Student: The target is a GIY-YIG nuclease family protein from Bradyrhizobium barranii, possibly just one domain of it, and the binder is a nanobody.

Target: MSADWSRRFLPPVREHRQLYVIQDPGSGFLKIGKAFDPEGRLSQFQTGTPHQLTIVHTHCCEDDAEAPALEPMVHRILAEHRVRGEWFNVTLDQAKAAIAQARAQLFR

Starting nanobody: QVQLQESGGGLVQAGGSLRLSCAASGSISSIRLMTWYRQAPGKQREWVATMNGVGETFYASSVEGRFTLSRDNAKNTVYLQMNSLKPEDTAVYYCNLRTRRGSYWGQGTQVTVSS

Computed backbone of the complex, before any changes:
Amino acid sequence: MSADWSRRFLPPVREHRQLYVIQDPGSGFLKIGKAFDPEGRLSQFQTGTPHQLTIVHTHCCEDDAEAPALEPMVHRILAEHRVRGEWFNVTLDQAKAAIAQARAQLFR
Amino acid sequence: QVQLQESGGGLVQAGGSLRLSCAASGSISSIRLMTWYRQAPGKQREWVATMNGVGETFYASSVEGRFTLSRDNAKNTVYLQMNSLKPEDTAVYYCNLRTRRGSYWGQGTQVTVSS
């Protein structure tokens, strides 16, 4: 919602990236990434699998600095559970706890 | 009631350096984040670097190792030192200040890196 600047210079839709958590129903693994439009991003991944991927969590960011800074911090916190790339063998509660921990550090 | 003034942009050859400044004035309560963004023609705004309230810095992978944030608290000014500049760094650079009371933007400063 940094709408004032965006209205002056850019189209006013999504102003900043959100942090999302996507679940693959086949494996149960969670993908933790960032996008201006998590639903659109999920649709891109969906083309690669017949199983319905779902967004199981979205961390609502208040500006476009949050998701880019938080994502690598969250990946670092969950590193021992990494499967491949941005996919992790963790529960949703573990992913949420990592996001909260990273956010607490960013806003120190 | 916070005003941000960016400065330091210009034309520079690849491999060169520039230092951007973002000076905050007005009714500043407390600063949570100070962030630089950039936007090249026809592209979406890109996050560059952020400094939090305790001075920790975070950088986009595309600029890490080349750009450095620093802060002068007495002047309420954040600096972005840009070294080893590449043509891909060409953009309008925008400063954003996030306080307890809101988020404020500067008007931008043009950086042009020629090859």

Where do they meet?

Tutor: The site includes the target's helical residues A65, P68, A69, M73, R103, Q105, L106 and F107, along with an acidic loop, E62 to D64, and R108 at the chain's end. Nanobody positions are numbered sequentially, not by an antibody scheme. All structures, and all judgments of whether binding rises, falls or holds, come from computation rather than measurement.

Student: What does S30G do in the binder's CDR1?

Tutor: It is predicted to be harmless, with no advantage either. Neither serine nor glycine keeps steady contact with the target. The binder's R45 gains a salt bridge to target D64, but the starting design stays the best so far.

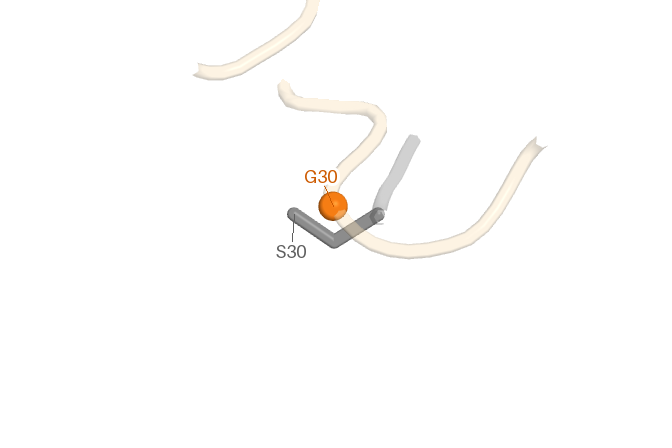
S30G, with no target residue near enough to draw; close-ups show old side chains in gray, new ones in orange and target residues in blue. Here and below, any dashes link polar atoms that lie close in one sampled model; some don't hold up in repeat predictions, and the text doesn't count them.

Student: And G53W, in CDR2?

Tutor: That is a predicted loss. Tryptophan, like glycine, only grazes target R108, so its bulk buys little. The R45 bridge appears again, while binder R98 stops packing against target E62. These contacts don't clearly explain the loss.

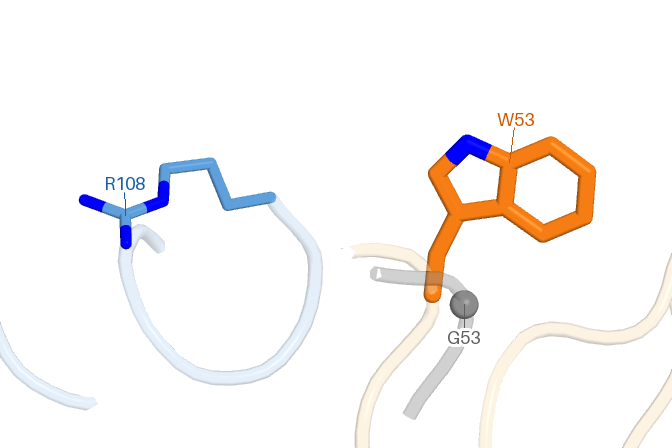
G53W beside target R108.

Student: What about T50Y, also in CDR2?

Tutor: It is predicted to be very harmful. Threonine lightly brushes target A65, and with tyrosine no reliable complex emerges. There may be too little room for a ring.

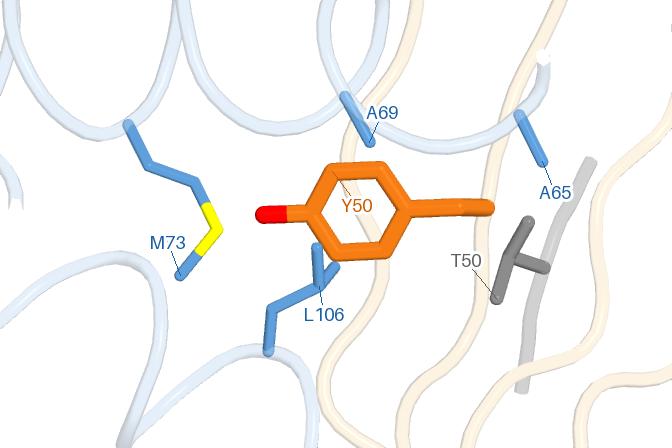
T50Y with target A65, A69, M73 and L106.

Student: Suppose L33K in CDR1 comes with F58V in CDR2?

Tutor: The predicted loss is large. Binder L33 lies against target L106 and F107, and binder F58 against M73 and L106; the mutant has no trustworthy placement. Adding charge and shrinking a ring could each spoil this hydrophobic patch, but the blame can't be divided.

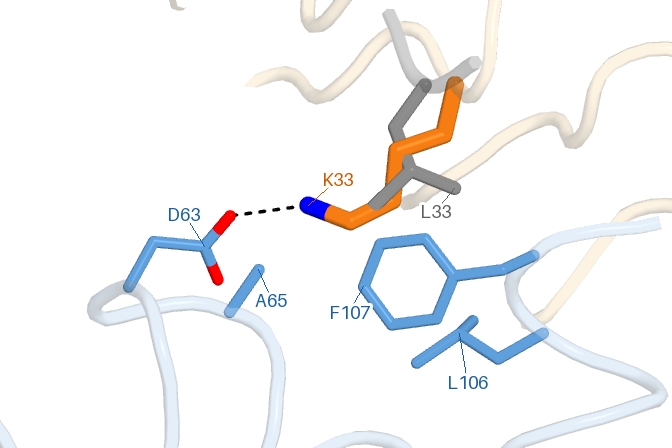
L33K with target D63, A65, L106 and F107.

Student: How does R98I fare in CDR3?

Tutor: It is computed to be neutral, so it isn't kept. Arginine forms salt bridges with target E62, D63 and E66 and touches F107, but sits near the positive R103. Isoleucine just rests against D63, and the binder repositions. Losing the repulsion may offset losing the bridges.

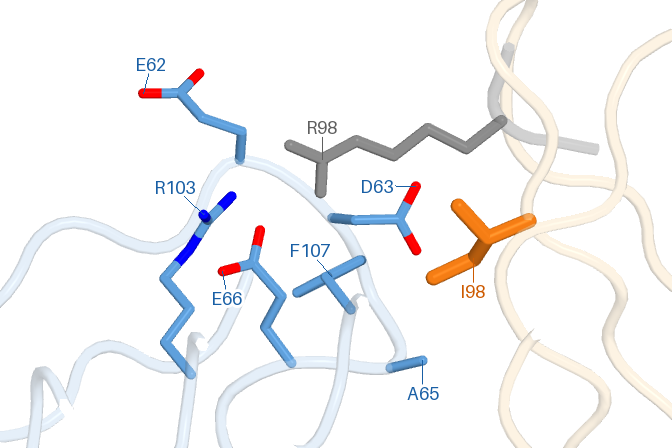
R98I with target E62, D63, A65, E66, R103 and F107.

Student: And R98H?

Tutor: The modelled interface improves, making this the best design so far. Histidine gives up the salt bridges but packs against and hydrogen-bonds to target D63. Being mostly uncharged, it plausibly avoids repelling R103 while keeping a polar link that isoleucine lacks. Binder G53 also gains a backbone-to-backbone hydrogen bond with target R108.

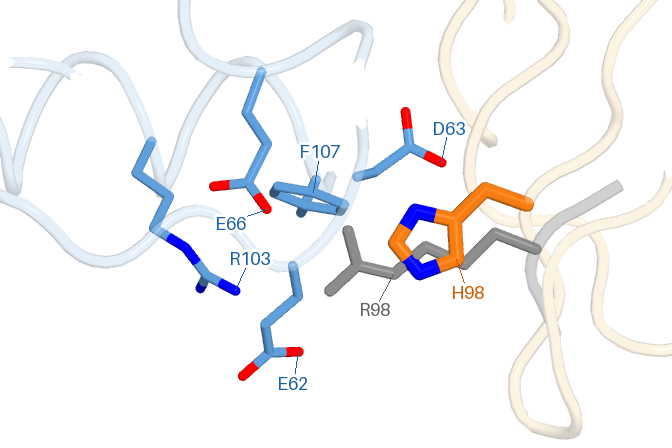
R98H with target E62, D63, E66, R103 and F107.

Student: With H98 in place, what of V54L in CDR2 plus N96M in CDR3?

Tutor: The pair is computed to be unfavorable. Leucine leans on target R108 as valine does, and position 96 trades a faint touch on D63 for one on A65. Neither adds much, though the contacts don't reveal which hurts.

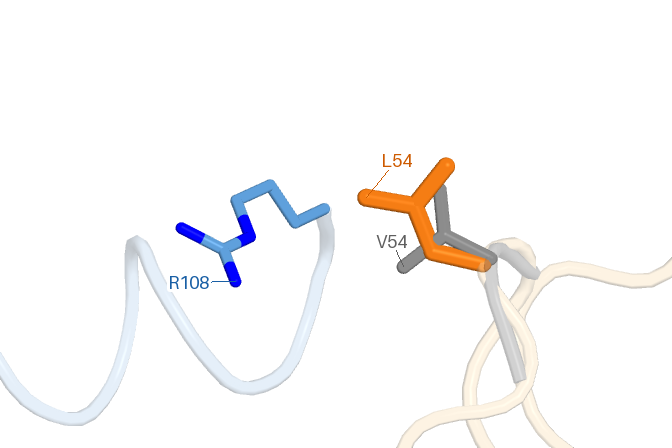
V54L beside target R108, with the old binder overlaid on the new pose.

Student: What happens with N52S in CDR2?

Tutor: A large predicted loss. Asparagine hydrogen-bonds to the backbone of target Q105, and the serine mutant cannot be placed with confidence. Serine is polar too, but probably too short to supply that anchor.

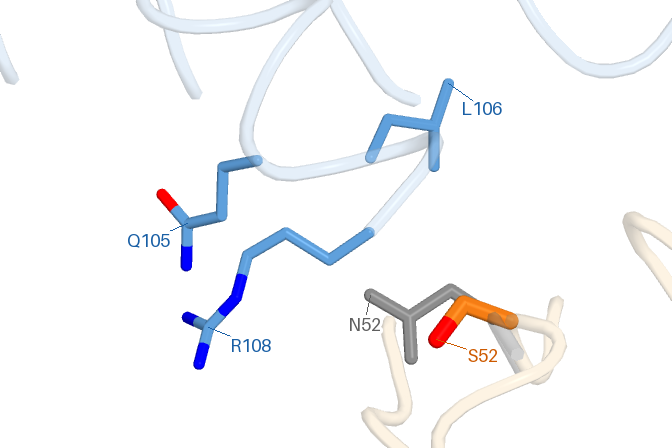
N52S overlaid on the earlier pose, with target Q105, L106 and R108.

Student: And G53K with E56D, both in CDR2?

Tutor: Together they are predicted to be helpful, and both enter the best design so far. Lysine loses glycine's backbone bond and only skims target R108, while aspartate preserves glutamate's salt bridge to it. In later comparisons D56 also hydrogen-bonds to target Q105, so the shorter acid may fit better, but neither swap can take the credit alone.

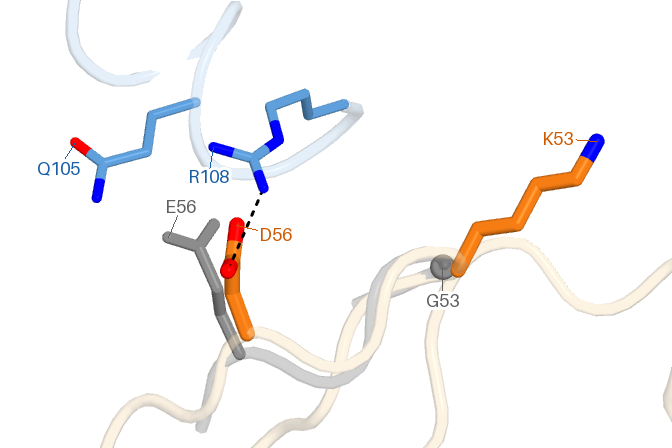
E56D and G53K with target Q105 and R108.

Student: Back in CDR3, what does H98F do?

Tutor: It brings a predicted gain and joins the best design so far. The hydrogen bond to target D63 goes, but phenylalanine lies against E62, D63 and F107, and binder R32 gains a salt bridge to E62. A broad, neutral ring seems to cover this surface better than histidine or the branched isoleucine.

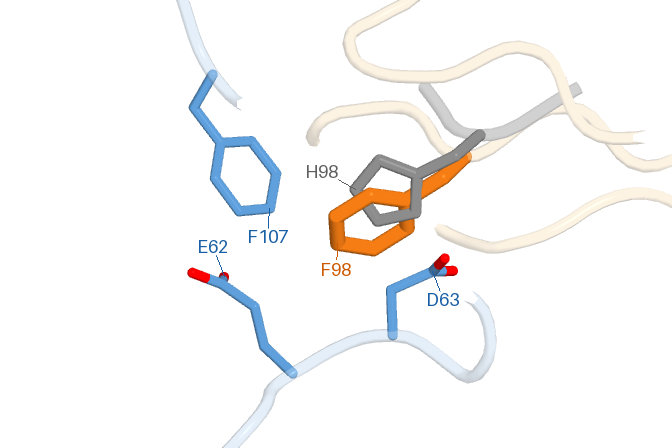
H98F with target E62, D63 and F107.

Student: What about L33G in CDR1?

Tutor: It is computed to be strongly unfavorable. Leucine nestles against target D63, L106 and F107; with glycine, no dependable binding arrangement is found. Removing the side chain probably leaves a hole in the hydrophobic contact.

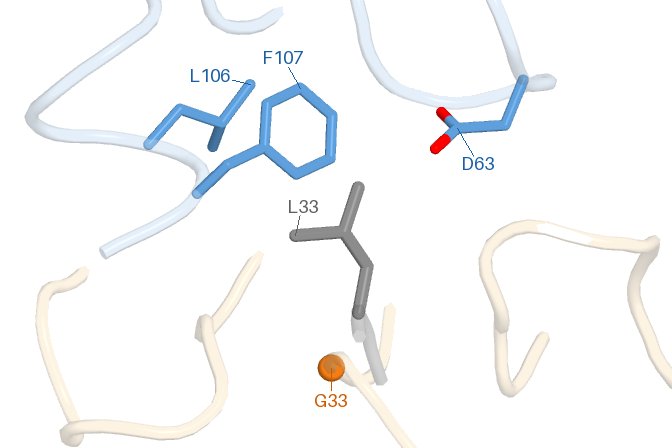
L33G with target D63, L106 and F107.

Student: And T35A, in the same loop?

Tutor: The modelled interface deteriorates sharply. Threonine sits against target A65, whereas alanine holds no lasting contact and the binder moves. This small contact appears to help seat the nanobody.

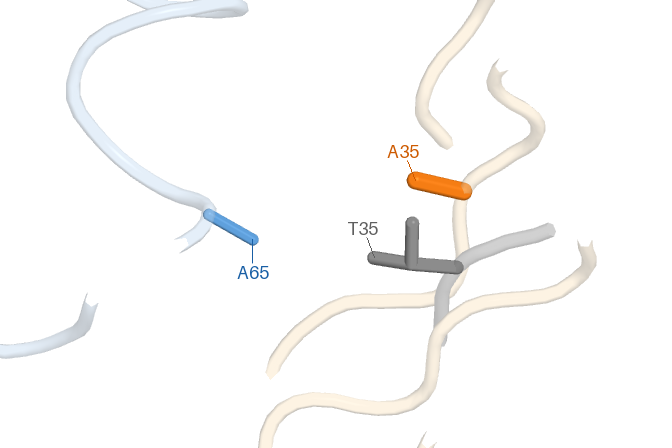
T35A beside target A65.

Student: How about K53D in CDR2 with F98E in CDR3?

Tutor: They are predicted to be very harmful. Position 53 still only brushes target R108. Glutamate at 98 leaves F107 and hydrogen-bonds to the backbone of D64 and A65, but puts negative charge beside D63 and D64. Despite new polar links from binder R32 and Y37, W47 loses target A65 and F58 loses Q105. Repulsion is a likely cause, though the swaps aren't separated.

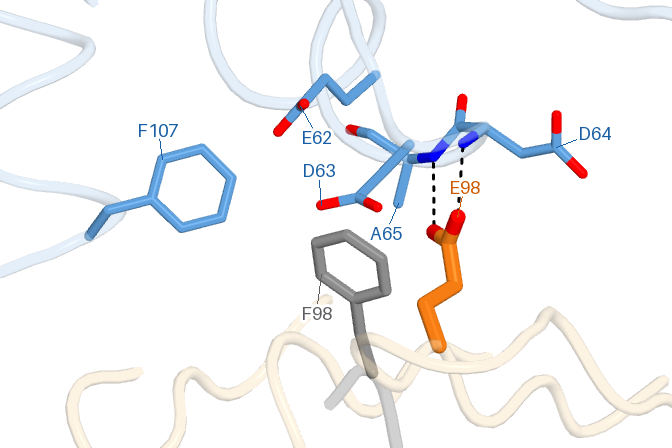
F98E with target E62, D63, D64, A65 and F107.

Student: What if T50F in CDR2 accompanies F98H?

Tutor: The result is a large predicted loss. Binder F50 presses against target L106, which threonine only grazes, and H98 regains its bond to D63. But the nanobody is displaced: its T35 and W47 leave A65, its Y37 leaves D64, and W47 picks up P72. Histidine is already the weaker choice at 98, yet the displacement, together with T50Y, suggests crowding at 50.

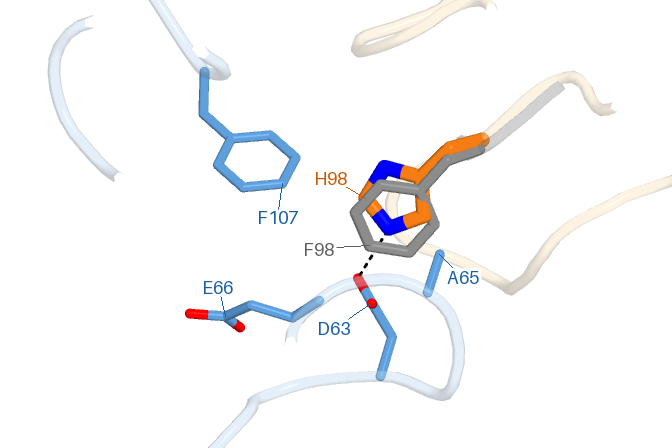
F98H with target D63, A65, E66 and F107, with the old binder overlaid on the new pose.

Student: And L33F in CDR1?

Tutor: It is computed to be unfavorable, though less so than glycine. Phenylalanine meets the same target residues as leucine: D63, L106 and F107. The contacts don't explain the difference; leucine's shape may simply fit better.

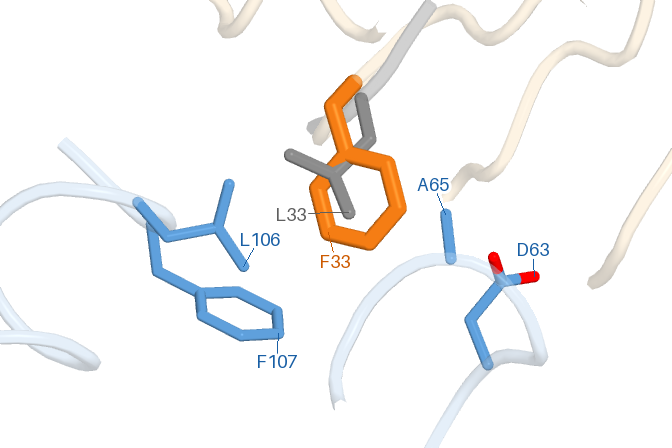
L33F with target D63, A65, L106 and F107, with the old binder overlaid on the new pose.

Student: What about D56E in CDR2 with F98K in CDR3?

Tutor: The modelled interface deteriorates greatly. Glutamate keeps the bridge to target R108 but loses the hydrogen bond to Q105, which binder F58 also leaves. Lysine forms salt bridges with E62 and D63 but abandons F107. Either swap could be responsible, and the added bridges don't rescue the pair.

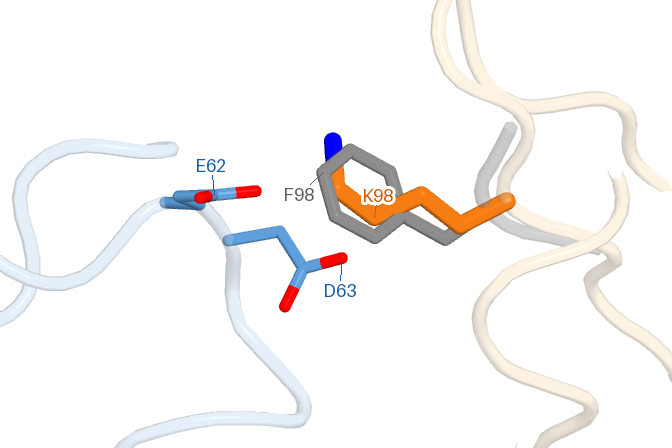
F98K with target E62 and D63, with the old binder overlaid on the new pose.

Student: Which design is best overall?

Tutor: The one carrying G53K, E56D and R98F, the last reached by way of histidine. Its interface is confidently modelled, and it is predicted to bind far better than the start.

Final nanobody: QVQLQESGGGLVQAGGSLRLSCAASGSISSIRLMTWYRQAPGKQREWVATMNKVGDTFYASSVEGRFTLSRDNAKNTVYLQMNSLKPEDTAVYYCNLFTRRGSYWGQGTQVTVSS

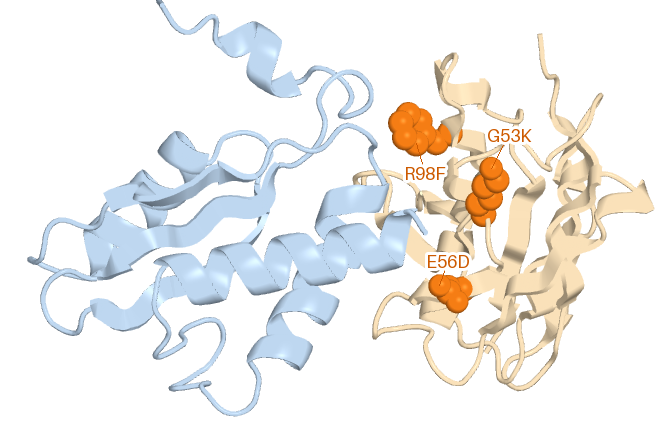
The final complex, with the target pale blue, the binder pale orange and side chains that differ from the start as orange spheres.

Student: So what does this target want from a binder?

Tutor: The predictions favor hydrophobic cover for the target's M73, L106 and F107, supplied by leucine at binder position 33 and phenylalanine at 58 and 98. Around target A65 they favor threonine at 35 and a small residue at 50, with framework Y37 and W47 also in contact, though untested. The polar anchors are binder N52 on the backbone of Q105 and L106, D56 on Q105 and R108, and R32 on E62.

They disfavor rings at 50, tryptophan at 53, shrinking 35 or 52, and either removing or enlarging the side chain at 33. At 98, even beside the target's acidic loop, they prefer a neutral aromatic ring to the charged side chains tried.